User: The target is an N-acetyltransferase domain-containing protein from Nitrobacteraceae.

Target sequence: MPSELHAPQSFQIGWCRDPDLADTISAMLLAIGDPAYISHAELQYGIADNLGRWADNREARTRQYVASMLSASPDNAEERRVATITINATIVGFALVEITRTNPANPFAILHDVVFSPSVQGLGLGNALFDWLAEQCRAEGVQRFFLESGVDNHRAHAFFKRQGFLQTSIVMMRDL

Starting minibinder: SYTLKVNGIELSFRTEEDMERFQEVREELRQLMRELREADEEDAERIRARIRELFELQNELVEQ

Folding the sequences together gives this model.
């Protein structure tokens, strides 16, 4: 077993929906300060006021969103999933995922958020997480994985391209 | 043995002292992770090194 030879930094990736995750996941999302993270989704959830500004009630909206992702999905057409990355059960990263089966002949996954703790920067956990997610999704018959990223979030764009994502569309908004 | 459930994962310990020490280290890790978010690059390297030491200590405390 190769991990036992080296691994003070041995990590595990798995699906988990423990409600006790809510405070940790919310804190990690709220620690994102850079407004470049803001995308269409943050606007829709009321977490941001515009592409340059987090909302005053960001914390409350973020906690509500996380609670929603941790709760049981009401049906199989839109299934919420939380993947965690842990070292000794400490959360060092997570992905908030939804699997959509409204067209059961062509289900797809949506990555809503992915966050890595700065404590584990440079350890290759991004590659490991996305390889794991791809394998899990493929095993369930899901062949496409979608995400949105803020237009100015260039570091994330580069990271997602390295994970095999292709830009397929642009989300546009008009205030009314 | 003594057990603790953390983030959906059940951990086992040989002694109650090891379990208590694990939890103390877990709190120190939380503090360091908060400090790391605001640290400049030089302090960040030092804090990451300390975090790795504490993960190693925790690994020694958990029963295999």
């Amino acid at each position: 077993m190769p991990s036992e030879l080296h691994a003070p930094q041995s990590f595990q990736i798995g699906w988990c929906r423990d409600p006790d995750l809510a405070d940790t996941i919310s804190a990690m999302l709220l620690a994102i300060g850079d407004p470049a993270y803001i995308s269409h989704a943050e606007l829709q959830y009321g977490i941001a006021d515009n592409l340059g500004r987090w909302a005053d009630n960001r914390e409350a909206r973020t906690r509500q969103y996380v609670a929603s992702m941790l709760s049981a999905s009401p049906d199989n057409a839109e299934e919420r999933r939380v993947a965690t990355i842990t070292i000794n059960a400490t959360i060092v990263g997570f992905a908030l995922v939804e699997i959509t089966r409204t067209n059961p002949a062509n289900p797809f996954a949506i990555l809503h958020d992915v966050v890595f703790s700065p404590s584990v920067q440079g350890l290759g956990l991004g590659n490991a997480l996305f390889d794991w997610l791809a394998e899990q999704c493929r095993a369930e018959g899901v062949q496409r994985f979608f995400l949105e990223s803020g237009v100015d979030n260039h570091r994330a764009h580069a990271f997602f391209k390295r994970q095999g994502f292709l830009q397929t569309s642009i989300v546009m908004m008009r205030d009314l | 043995s003594y057990t603790l459930k953390v983030n959906g994962i059940e951990l086992s310990f040989r002694t109650e002292e090891d379990m208590e020490r694990f939890q103390e280290v877990r709190e120190e890790l939380r503090q360091l992770m908060r400090e790391l978010r605001e640290a400049d690059e030089e302090d960040a390297e030092r804090i990451r090194a300390r975090i790795r030491e504490l993960f190693e200590l925790q690994n020694e405390l958990v029963e295999q």

All structures and binding outcomes here are computed predictions, not lab measurements.

In the first round, does changing binder leucine 11 to tyrosine push affinity up or down?

Model: Down, by prediction. Leu11, on the binder's second strand, rests against target Ala89. With tyrosine there is no reliable bound structure, so it is only an inference that the ring is too bulky. The starting sequence remains the working design.

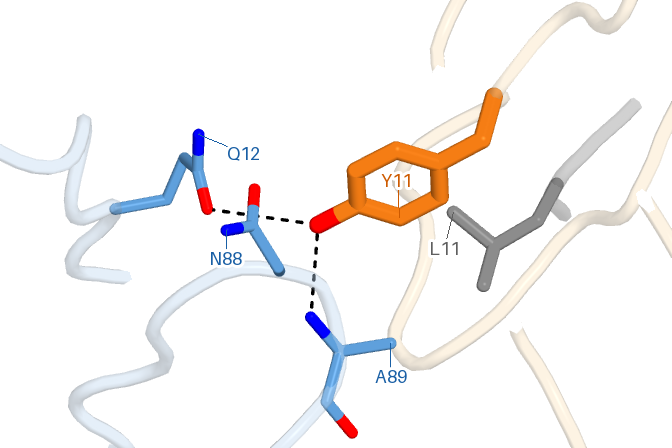
Leucine 11 to tyrosine, with the old side chain gray, the new one orange and target Gln12, Asn88 and Ala89 blue. Only one of the repeated predictions is pictured each time, with dashes for its possible hydrogen bonds; the text goes by what most predictions agree on, which may be fewer bonds.

User: Determine whether binding rises after methionine 33 to glutamate together with glutamate 56 to tyrosine.

Model: No, predicted binding falls, and both are dropped. Met33 on the binder's first helix meets target Ser119, while Glu56 on its second has no lasting contact. The variant cannot be placed with confidence. Burying a charge at position 33 could be costly, but neither change can be blamed alone.

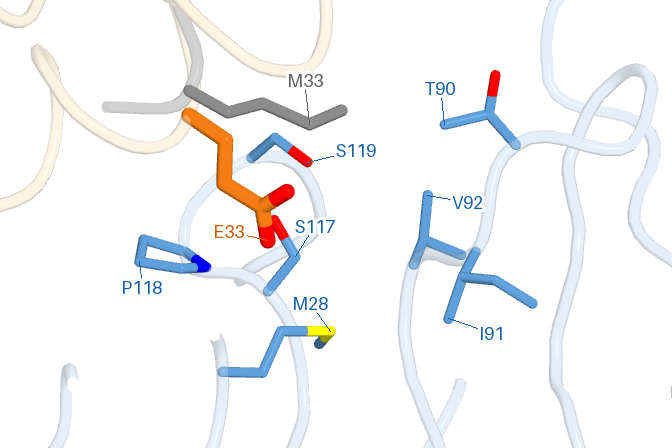
Methionine 33 to glutamate, overlaid on the earlier pose, with target Met28, Thr90 to Val92 and Ser117 to Ser119.

User: Is lysine 5 to glutamate a gain or a loss?

Model: Seemingly a loss in predicted binding, so it is discarded. Lys5, on the binder's first strand, grazes target Asp18. The variant has no dependable pose, though a negative charge beside that aspartate would plausibly be repelled.

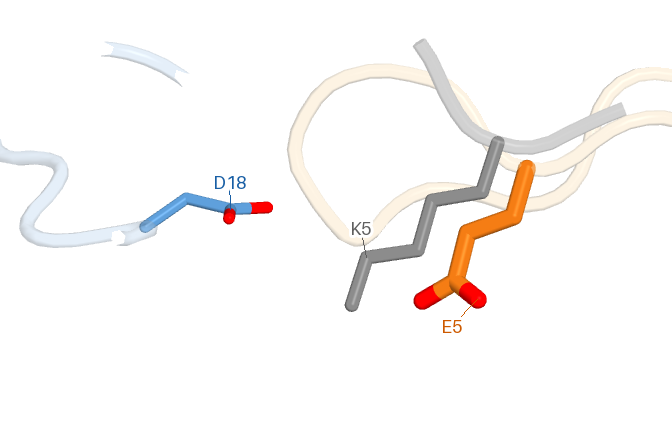
Lysine 5 to glutamate, overlaid on the earlier pose, with target Asp18.

User: Would phenylalanine 55 to valine make a stronger or weaker binder?

Model: Weaker, as modelled, so Phe55 stays. From the binder's second helix it lies against target Ile87 and Thr90, and its backbone hydrogen bonds to Asn88. Valine gives no trustworthy placement and may be too small to cover that patch.

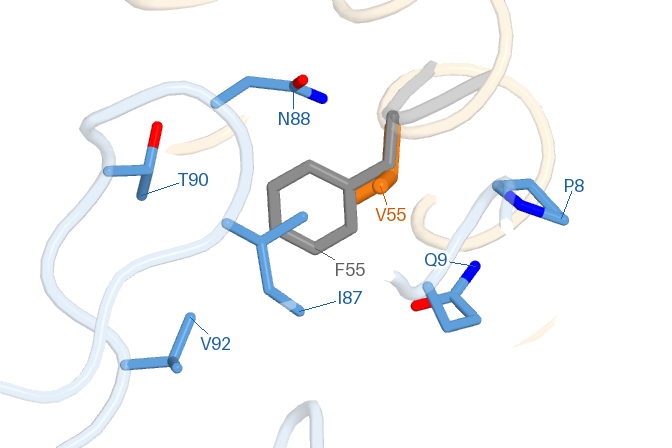
Phenylalanine 55 to valine, overlaid on the earlier pose, with target residues including Ile87, Asn88 and Thr90.

User: Does lysine 5 to arginine, with arginine 52 to phenylalanine, strengthen or weaken the complex?

Model: It strengthens the predicted complex, and both enter the working design. On the binder's second helix, Arg52 only brushes target Leu123, whereas Phe52 settles against target Pro8. Binder Arg5 has no steady contact in place of lysine's faint one with target Asp18. Aromatic rings pair well with proline, which may explain the gain, but the changes are not tested separately.

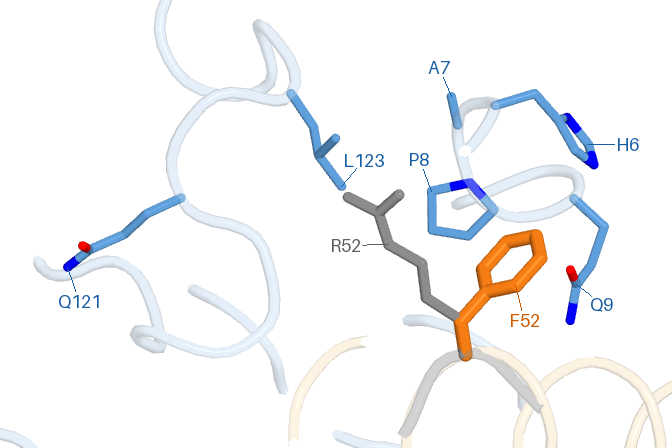
Arginine 52 to phenylalanine, with target residues including Pro8, Gln9 and Leu123.

User: After isoleucine 9 to threonine, does the binder attach better?

Model: No, it is predicted to attach far less well, so Ile9 stays. This second-strand binder residue nestles against target Thr86 and Ala89. Threonine yields no reliable pose, perhaps because a smaller, polar side chain cannot maintain that packing.

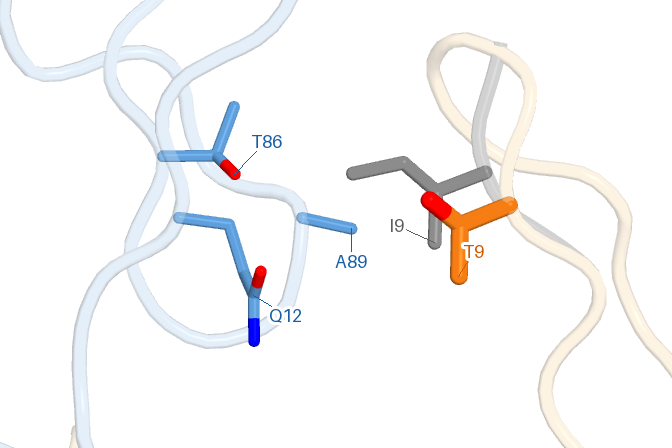
Isoleucine 9 to threonine, with target Gln12, Thr86 and Ala89.

User: Does glutamine 58 to methionine push affinity up or down?

Model: Down, in the prediction, and it is not kept. Gln58 on the binder's second helix leans on target Asn88. The variant binds in a different pose, with Met58 just skimming target Ser119. A polar amide may be the better neighbour for asparagine.

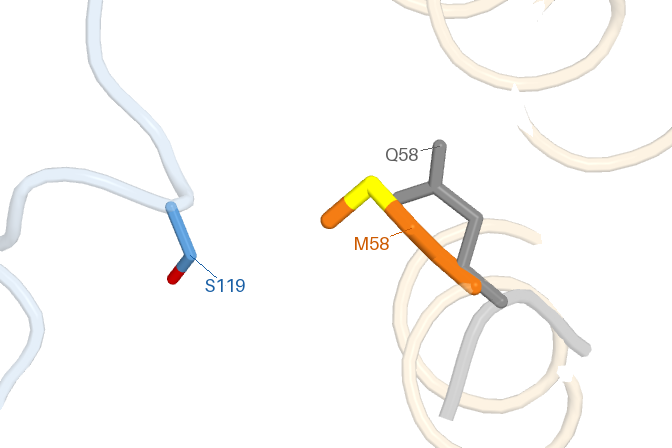
Glutamine 58 to methionine, with the old binder overlaid on the new pose beside target Ser119.

User: Determine whether binding rises after arginine 37 to tryptophan.

Model: Yes, predicted binding rises sharply, and Trp37 joins the working design. Arg37 on the binder's first helix contacts target Ala31. Tryptophan keeps that and adds target Val115 and Pro118, while binder Met33 gains target Val92. The broad ring probably suits this nonpolar patch better than a flexible, charged chain.

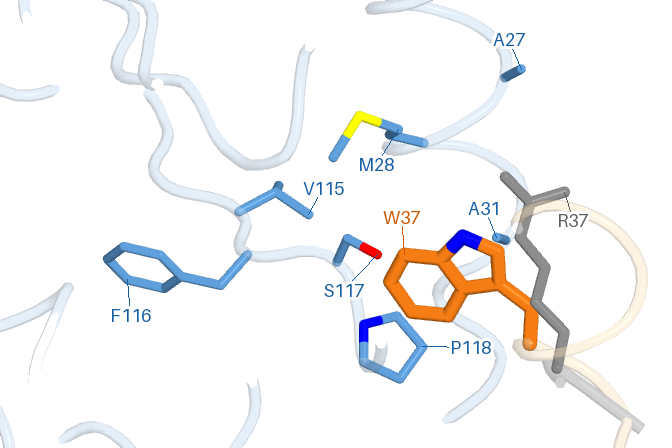
Arginine 37 to tryptophan, with target residues including Met28, Ala31, Val115 and Pro118.

User: Is phenylalanine 55 to tyrosine a gain or a loss?

Model: A large predicted loss, so Phe55 remains, against target Ile87 and Thr90. Tyrosine adds only a hydroxyl, yet no convincing complex emerges. Together with valine, this suggests a snug site that needs the ring but cannot accommodate a polar tip.

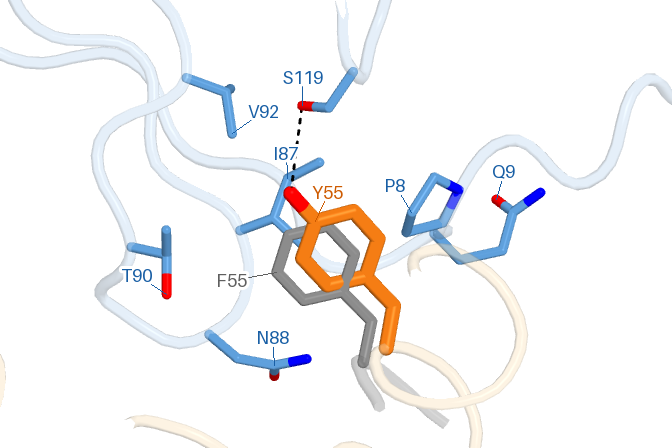
Phenylalanine 55 to tyrosine, with target residues including Ile87, Asn88, Thr90 and Val92.

User: Would methionine 33 to leucine make a stronger or weaker binder?

Model: Neither; computed binding is comparable, and Met33 stays. In the working design it sits against target Thr90 and Val92, while leucine only grazes target Thr90, Ile91, Ser117 and Ser119. Exact packing seems to matter less here.

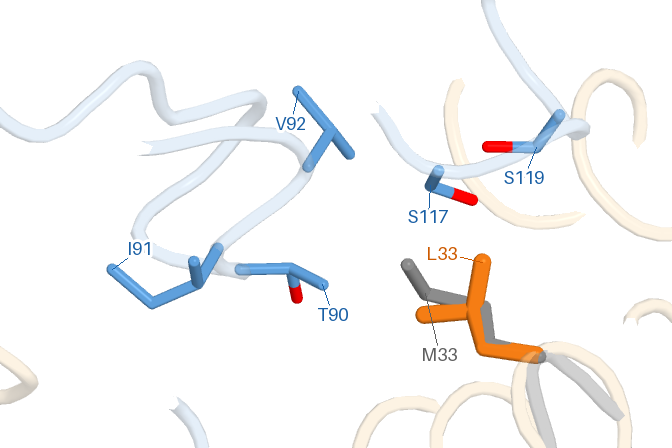
Methionine 33 to leucine, with target Thr90, Ile91, Val92, Ser117 and Ser119.

User: Does valine 62 to isoleucine strengthen or weaken the complex?

Model: It strengthens the modelled complex and is carried forward. Val62, in a loop near the binder's end, has no consistent contact. Ile62 reaches target Asn88, presumably through its extra carbon, although binder Phe22 loses its packing on that residue.

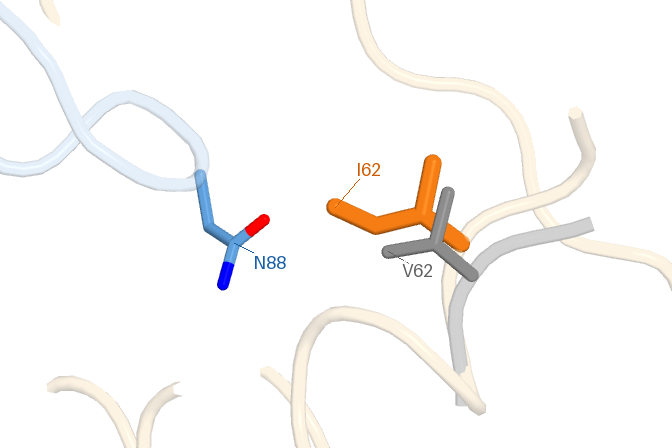
Valine 62 to isoleucine, with target Asn88.

User: After leucine 11 to alanine, does the binder attach better?

Model: No, it is expected to attach far less well, so Leu11 stays. Alanine loses leucine's contact with target Ala89, and binder Val6, Trp37 and Ile62 lose target Ala89, Met28 and Asn88 respectively. New contacts, from binder Phe22 and Asn59 to target Asn88 and binder Met33 to target Ser119, do not compensate. With tyrosine also disfavored, an intermediate size seems preferred.

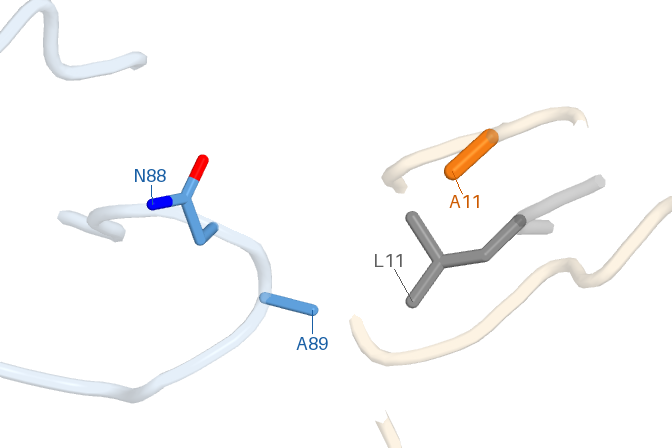
Leucine 11 to alanine, with target Asn88 and Ala89.

User: Does asparagine 59 to glutamine push affinity up or down?

Model: Neither direction, the prediction suggests, so Asn59 remains. From the binder's second helix it brushes target Asn88. The longer amide also skims target Ser10, but neither side chain engages firmly.

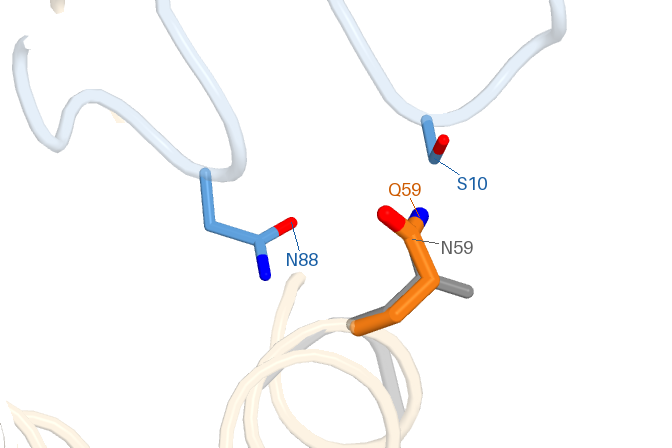
Asparagine 59 to glutamine, with target Ser10 and Asn88.

User: Determine whether binding rises after glycine 8 to alanine.

Model: No, predicted binding falls steeply, and Gly8 stays. In the loop between the binder's strands, either residue lightly touches target Cys16 and Asp18, so local contacts do not explain the drop. Binder Trp37 does lose target Met28. The turn may need a backbone shape that glycine adopts more easily.

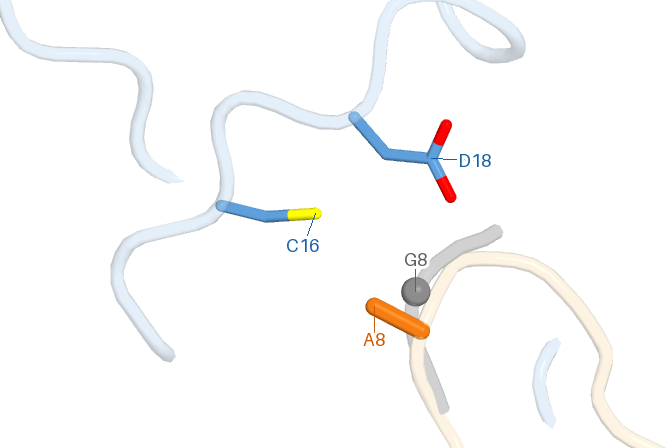
Glycine 8 to alanine, with target Cys16 and Asp18.

User: Is isoleucine 9 to valine, with leucine 11 to isoleucine, a gain or a loss?

Model: A large loss, as computed, and neither is kept. Binder Val9 retains target Ala89 but loses Thr86, and binder Ile11 merely grazes target Asn88 and Ala89, giving up leucine's packing. Binder Phe52 gains target Gln9, while binder Trp37 loses target Met28. Shape seems to matter on this strand as well as hydrophobicity, though each change's share is unknown.

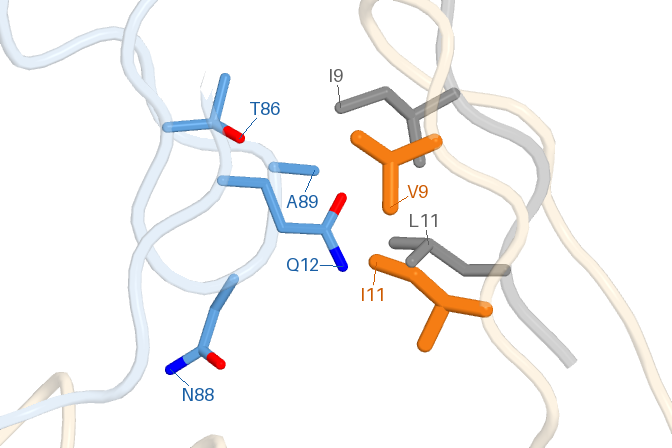
Isoleucine 9 to valine and leucine 11 to isoleucine, with target Gln12, Thr86, Asn88 and Ala89.

User: Would valine 6 to threonine make a stronger or weaker binder?

Model: Neither; it is predicted to be comparable, so Val6 stays. This first-strand binder position loosens against target Ala89, and binder Ile9 loses target Thr86. Binder Phe22 and Phe52 gain target Asn88 and Gln9 respectively, possibly offsetting those losses.

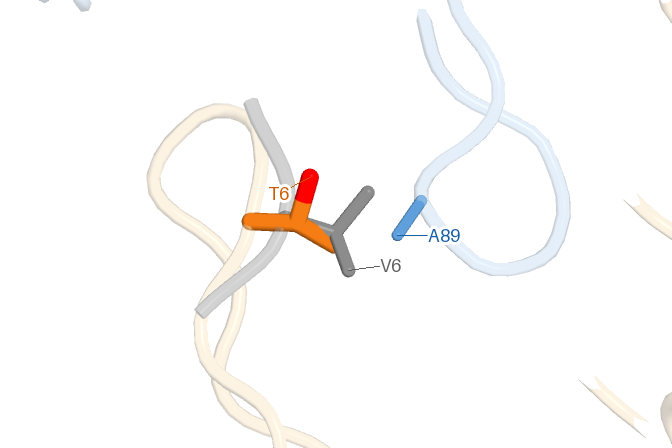
Valine 6 to threonine, with target Ala89.

User: Does phenylalanine 22 to tyrosine strengthen or weaken the complex?

Model: Strengthens it, by prediction, and Tyr22 enters the working design. Phe22 on the binder's first helix scarcely reaches target Asn88. Tyrosine hydrogen bonds to that residue's backbone, so the added hydroxyl probably helps by finding a partner.

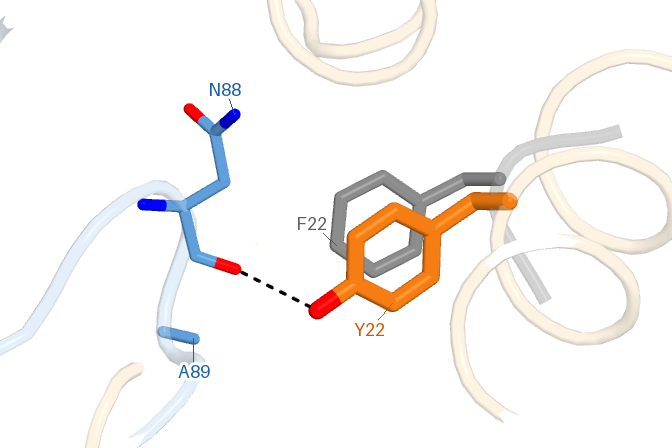
Phenylalanine 22 to tyrosine, with target Asn88 and Ala89.

User: After isoleucine 62 to valine, does the binder attach better?

Model: No, it is modelled to attach less well, so Ile62 stays. Its packing against target Asn88 fades to a light touch with valine, suggesting that the extra reach still matters with binder Tyr22 present.

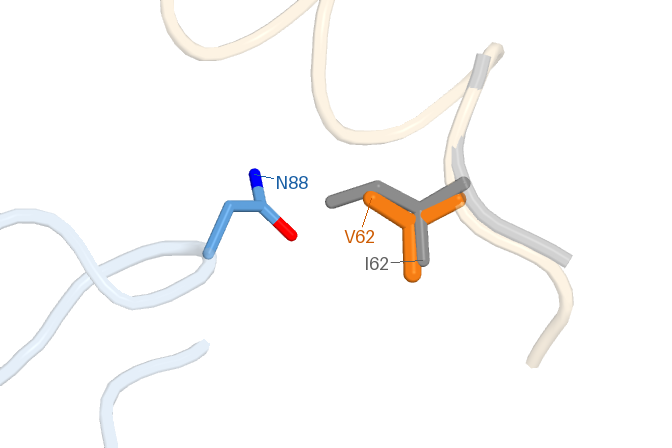
Isoleucine 62 to valine, with target Asn88.

User: Which design is best overall, and what does this target want?

Model: The best is the working design carrying Arg5, Tyr22, Trp37, Phe52 and Ile62: SYTLRVNGIELSFRTEEDMERYQEVREELRQLMRELWEADEEDAERIRARIFELFELQNELIEQ

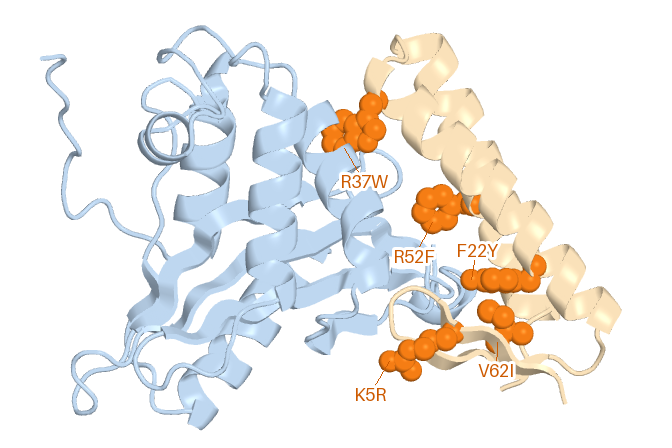
The whole final complex, with the target pale blue, the binder pale orange and side chains that differ from the start as orange spheres.

It is predicted to bind far better than the start, with a confidently modelled interface.

Around target Thr86 to Thr90, the predictions favor closely fitted nonpolar side chains: binder Ile9 and Leu11 against target Ala89, and binder Phe55 against target Ile87 and Thr90. At target Asn88, they favor a hydrogen bond from binder Tyr22 and packing from binder Gln58 and Ile62. The nonpolar patch of target Met28, Ala31, Val115 and Pro118 favors a large aromatic, binder Trp37, which brings the largest predicted gain.

Near target Asp18, the final model has a salt bridge from binder Arg5 and a backbone hydrogen bond from binder Gly8. Binder Phe52, introduced alongside Arg5, ends up against target Gln9 and Leu123. Binder Asn7, Leu36, Arg48 and Ile51 also make contacts but are untested, while positions 6, 33 and 59 tolerate the conservative changes tried.

On the binder, the predictions disfavor a negative charge at 5, alanine at 8, threonine at 9, a much smaller or larger residue at 11, valine or tyrosine at 55, methionine at 58 and a shorter side chain at 62.